A tryptophan on a helix of the target, a DUF4166 domain-containing protein, stands out in a largely hydrophobic site that also holds a second tryptophan, several nonpolar loop residues and a pair of arginines. A 71-residue minibinder lays two helices across this surface. Every structure and binding effect described here is computed, not measured.

Target sequence: MNAPARLLFAALLGARFESLPPLVRAVHFRLGVQQLAGEVEVERGHGRLARLCAWATRLPPAGCGPIAVEIVATPGEERWTRRIANHAMPSRLWAGDGLLCERLGLVTFGFRLEVEAAALVWRVARVRVFGVPLPAAWFVAVTARETQQGDRYCFDVAAALPAAGLLVRYRGWLHVG

Starting binder sequence: DPRKEFLYRMARELVEEFEIFEGDAAIRPDMIKGLEMIREIVDELRKGYGDPNFDRLYERTSRLIERLKAQ

The binder's first helix covers that tryptophan, Trp138, and the target loops around Phe130 and Ala163. Its second helix lies against the target's Leu52 and Trp55 and forms salt bridges with Arg48 and Arg51. All changes are made in the binder.

What is F6M expected to do to binding?

Prediction: It erodes binding. In the starting design, Phe6 on the first helix rests against the target's Trp138, Leu161 and Pro162. Flexible methionine may fill that space less well than a ring, but the mutant has no reliable pose to confirm this. The starting design stays.

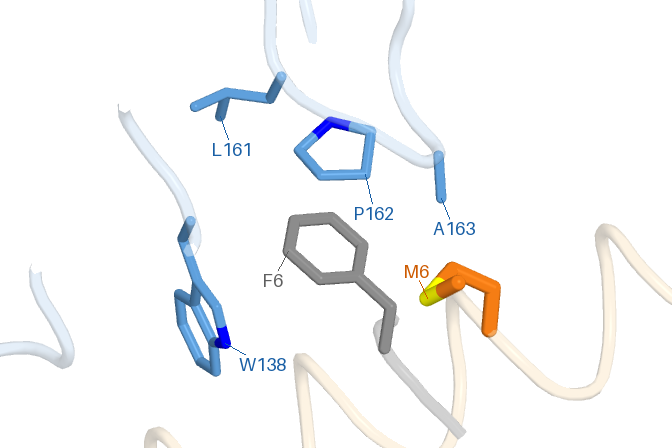
F6M beside target Trp138, Leu161, Pro162 and Ala163, with the old side chain gray, the new one orange and target residues blue. Only one of the repeated predictions is pictured each time, with dashes for its possible hydrogen bonds; a bond that most other predictions lack is treated as absent in the text.

Tighter or looser binding after R3P+E17D?

Prediction: Far looser. The binder's Arg3 hydrogen-bonds to the backbone of target Ala163, and its Glu17 lies against target Val132. Proline cannot donate that bond, and aspartate has less nonpolar chain to offer a valine. Either change could be responsible, and the mutant cannot be placed with confidence.

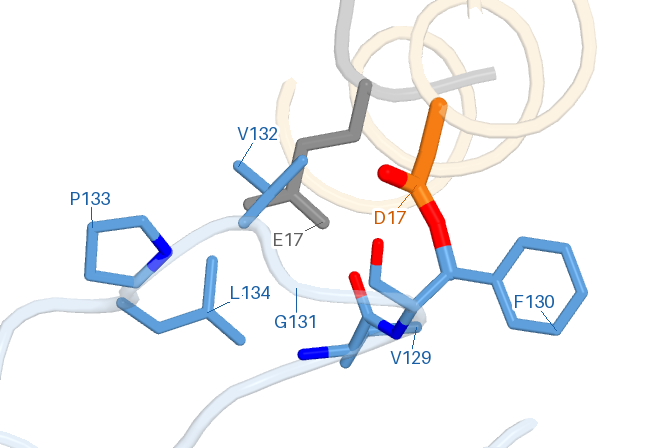
E17D beside the target stretch from Val129 to Leu134.

Does F21K improve the starting design's computed binding?

Prediction: No, it makes binding worse. Phe21 on the first helix meets the target's Phe130 and Val132. Trading its ring for a charged chain plausibly weakens this hydrophobic patch in the starting design, and no dependable pose emerges.

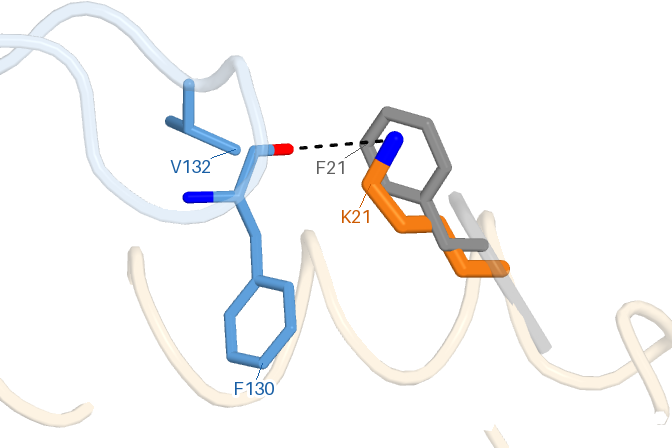
F21K beside target Phe130 and Val132.

How would you rate R9W: helps, hurts, or neutral?

Prediction: It hurts. Arg9 on the first helix lies against the target's Trp138. Arginine pairs well with aromatic rings, and a rigid indole may not fit the same space, though where this mutant sits is uncertain.

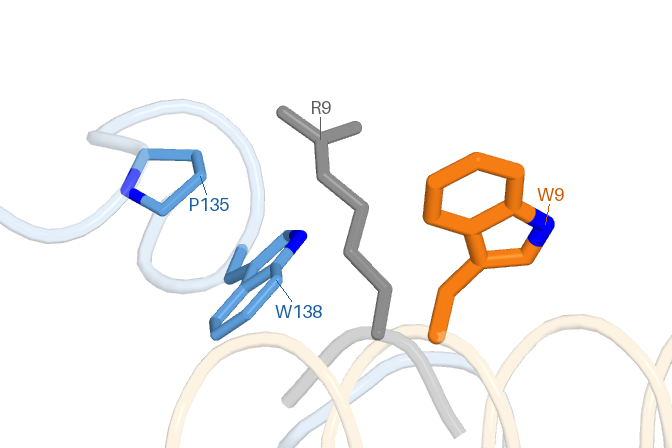
R9W beside target Pro135 and Trp138.

Does modelled binding go down after F6M+E17V?

Prediction: No, it goes up instead. The binder's Met6 touches target Pro162 and Ala163, while its Val17 reaches target Val129 as well as Val132. Binder Met10 trades target Leu49 for Leu161, and binder Ile20 gains Val132. Since F6M alone hurts, E17V probably supplies the benefit by putting a nonpolar side chain among valines. This pair becomes the best design so far.

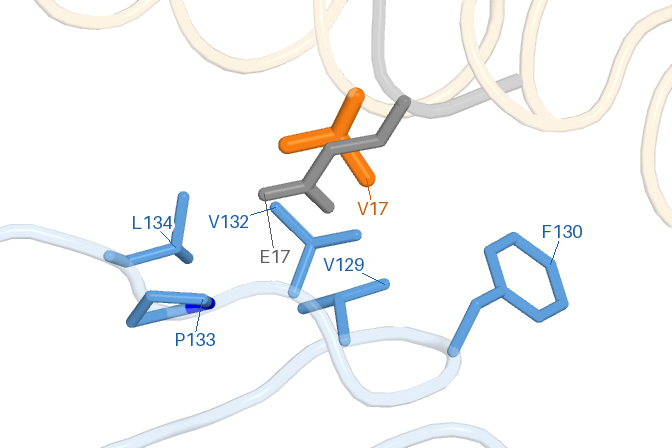
E17V with target Val129, Val132 and their neighbors.

Briefly, how should G34L+I38R affect binding?

Prediction: It erodes binding severely. On the second helix, Gly34 grazes the target's Leu52 and Trp55, and Ile38 leans on that same leucine. A leucine at 34 may crowd the surface, while arginine brings charge to a greasy spot. The mutant has no trustworthy pose, and the two effects cannot be separated.

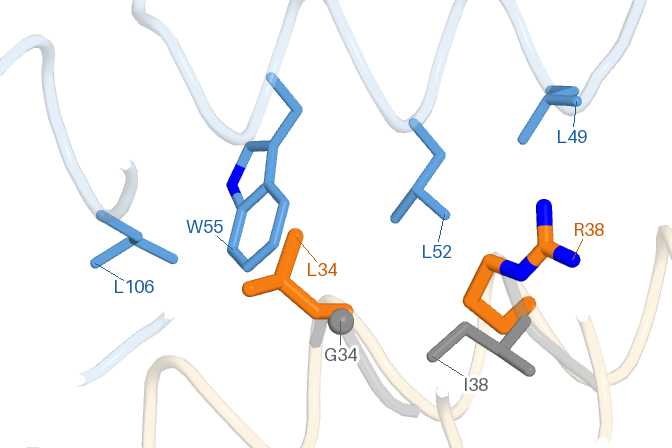
G34L+I38R laid onto the earlier design's pose, with target Leu49, Leu52, Trp55 and Leu106.

Is binding expected to be tighter or looser with F18A+E44D?

Prediction: Neither, really. Alanine at binder position 18 gives up the contact with target Phe130, while the binder's Asp44 keeps the salt bridge to target Arg48 and also nestles against it. Binder Glu40 settles against Arg48 too, and binder Ile20 leaves target Val132. Gains and losses may cancel, and neither change is kept.

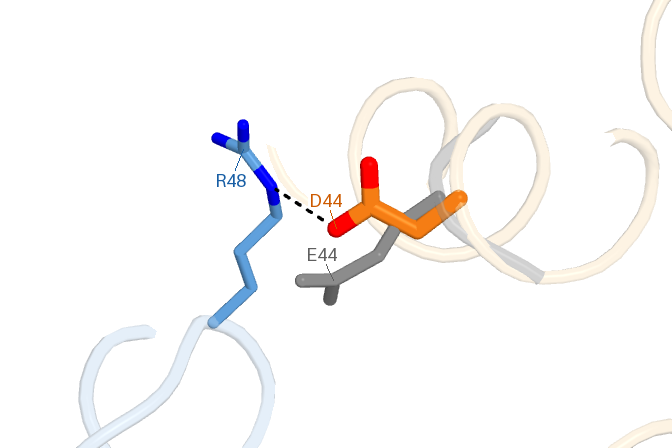
E44D beside target Arg48.

Does E13T improve predicted binding?

Prediction: Yes, greatly. On the first helix, glutamate and threonine both touch the target's Trp138, and the binder's Leu14 loses its packing against target Leu134, so the contacts do not explain the gain. A small, uncharged side chain may simply suit the indole better. E13T joins the best design so far.

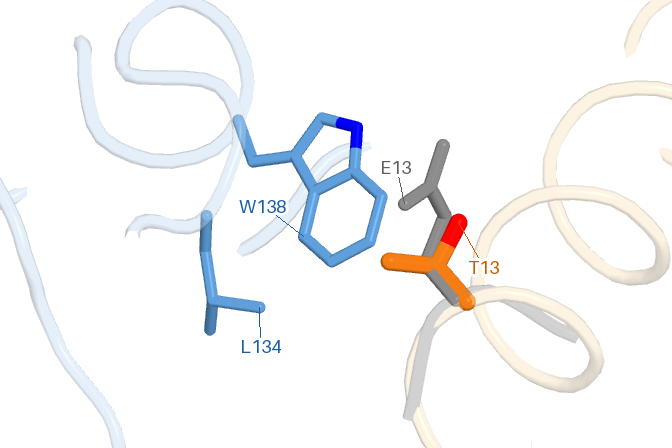
E13T beside target Leu134 and Trp138.

Is E40Y helpful, harmful, or neutral?

Prediction: Very harmful. In the best design so far, Glu40 on the second helix only brushes the target's Arg48. Tyrosine finds no lasting partner, and the binder adopts a different pose. A negative charge near the target's arginines may help orient the helix.

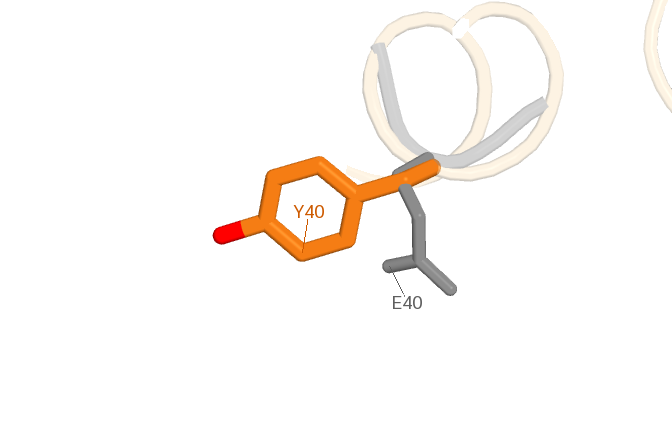
E40Y with the old binder laid onto the new pose and no target residue near enough to draw.

Does computed binding fall after L14V?

Prediction: Yes, steeply. Leu14 on the first helix skims the target's Leu52, whereas valine makes no stable target contact. Binder Ile20 also loses target Val132, although binder Glu40 moves against target Arg48. Valine is shorter and less suited to a helix, so it may disturb the binder's own packing.

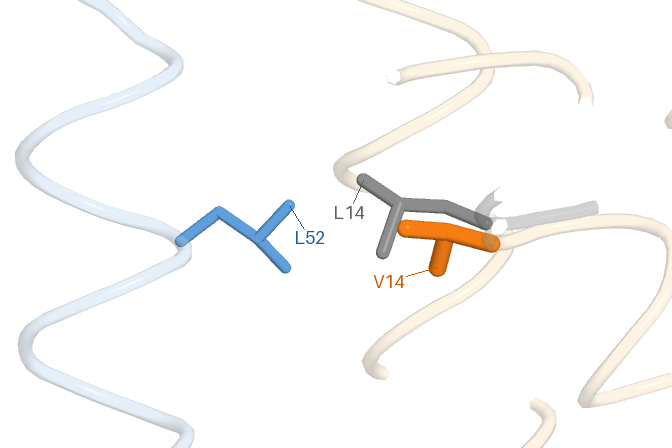
L14V beside target Leu52.

What, in short, is G34A predicted to do to binding?

Prediction: It erodes binding badly. The binder's Gly34 only lightly touches the target's Leu52 and Trp55, yet one added methyl group leaves the mutant without a credible pose. The second helix probably passes too close here to admit a side chain.

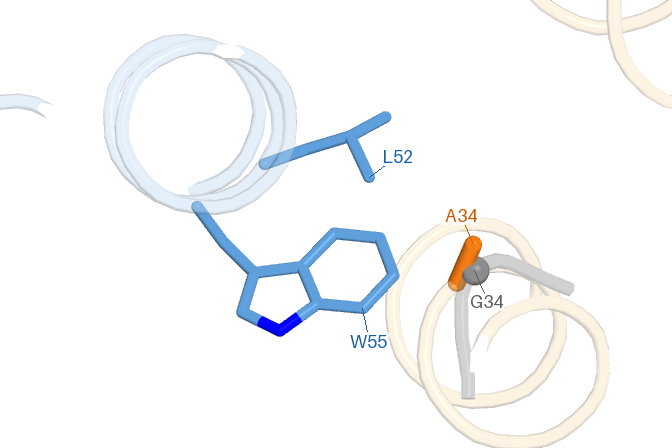
G34A beside target Leu52 and Trp55.

Tighter or looser in the model after R3Y?

Prediction: Much looser. The binder's Tyr3 still touches target Ala163, but arginine's hydrogen bond to that backbone is gone. Elsewhere, binder Met10 loses target Leu161 and binder Glu40 gains packing against target Arg48. The missing bond is the likeliest cause, as it may pin this end of the first helix.

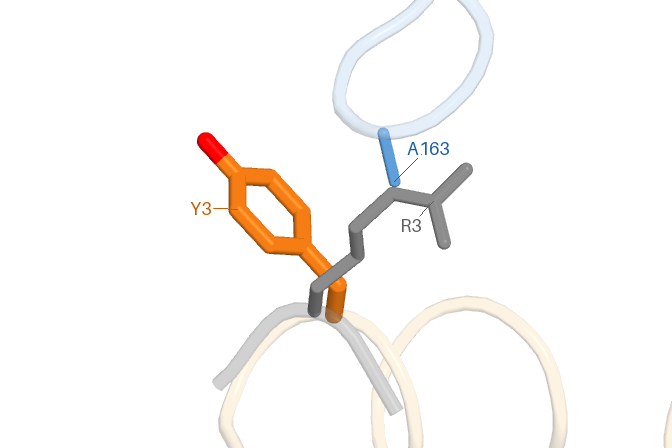
R3Y beside target Ala163.

Is G34F+M37Y expected to improve binding?

Prediction: No, it makes binding far worse. Met37 on the second helix spans the target's Arg51, Leu52 and Trp55, a turn from the binder's Gly34. With rings at both positions, no reliable pose is found. G34A suggests that crowding at 34 could suffice, so the effect of M37Y remains unknown.

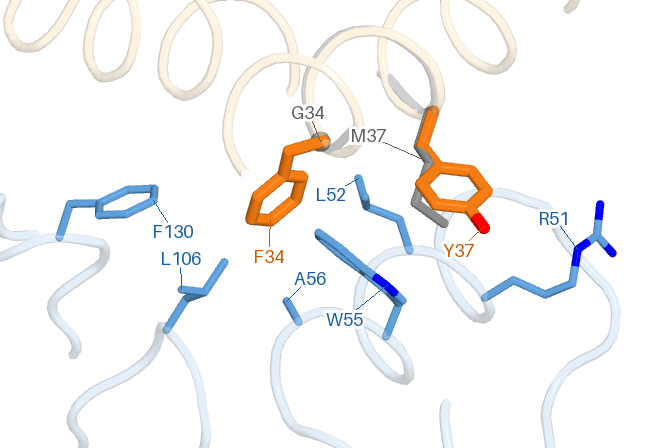
G34F+M37Y with target residues including Arg51, Leu52 and Trp55.

How does F18Y rate: helps, hurts, or neutral?

Prediction: It hurts a great deal. Phe18 on the first helix meets the target's Phe130, and with tyrosine the placement becomes uncertain. Because F18A+E44D tolerates losing the ring, the trouble is probably the added hydroxyl, which may lack room or a polar partner.

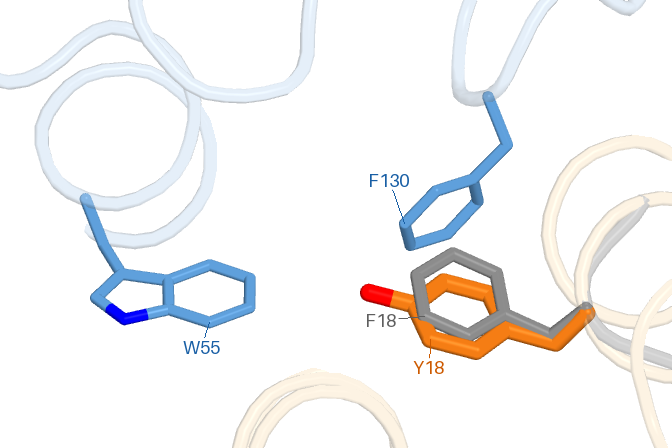
F18Y laid onto the earlier design's pose, with target Trp55 and Phe130.

Would you expect binding to drop after F18A+K33H?

Prediction: No, it stays about level. Binder Ala18 again lets go of target Phe130, while His33 on the second helix rests on target Trp55 as lysine does. Binder Met10 shifts from target Leu161 to Pro162. The ring at 18 again appears dispensable, but the pair is not carried forward.

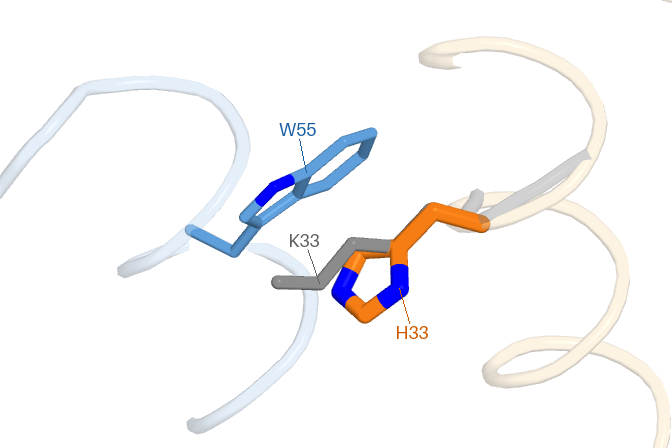
K33H beside target Trp55.

How does F21K alter predicted binding in the best design so far?

Prediction: It boosts binding. The binder's Lys21 keeps phenylalanine's contacts with target Phe130 and Val132, presumably through its hydrocarbon stem. Binder Leu14 regains target Leu134, and binder Asp30 meets Phe130. The same change hurts the starting design, so it seems to depend on the changes kept since, perhaps because nearby Val17 now secures this target loop. F21K is kept.

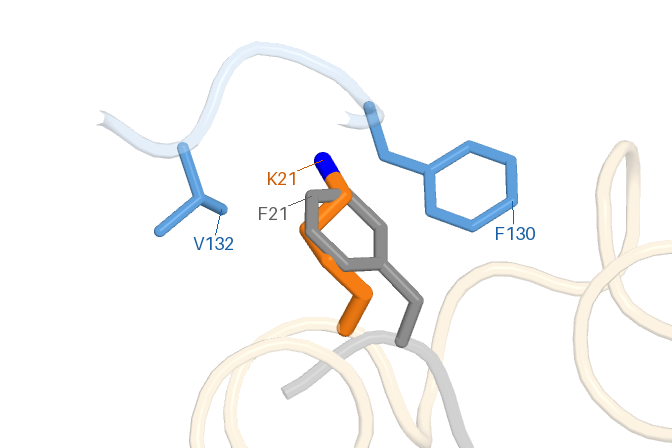
F21K with target Phe130 and Val132.

The best design overall is F6M+E13T+E17V+F21K, predicted to bind far better than the start: DPRKEMLYRMARTLVEVFEIKEGDAAIRPDMIKGLEMIREIVDELRKGYGDPNFDRLYERTSRLIERLKAQ

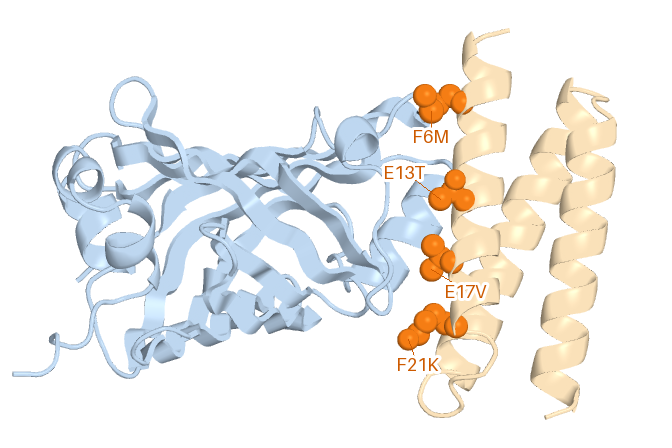
The whole final complex, with the target pale blue, the binder pale orange and side chains that differ from the start as orange spheres.

On the binder's first helix, the predictions favor arginine at 3 to hydrogen-bond with the backbone of target Ala163, Met10 and a small neutral threonine at 13 against target Trp138, leucine at 14, and nonpolar valine at 17 beside target Val132. Methionine at 6 and lysine at 21 appear in improved designs only in company with other changes.

On the second helix, they favor glycine at 34. The best design also retains hydrophobic Met37, Ile38 and Ile41 around target Leu52, and acidic side chains at 40 and 44 facing target Arg48. The predictions argue against any side chain at binder position 34, tryptophan at 9, valine at 14, and tyrosine at 3, 18 or 40.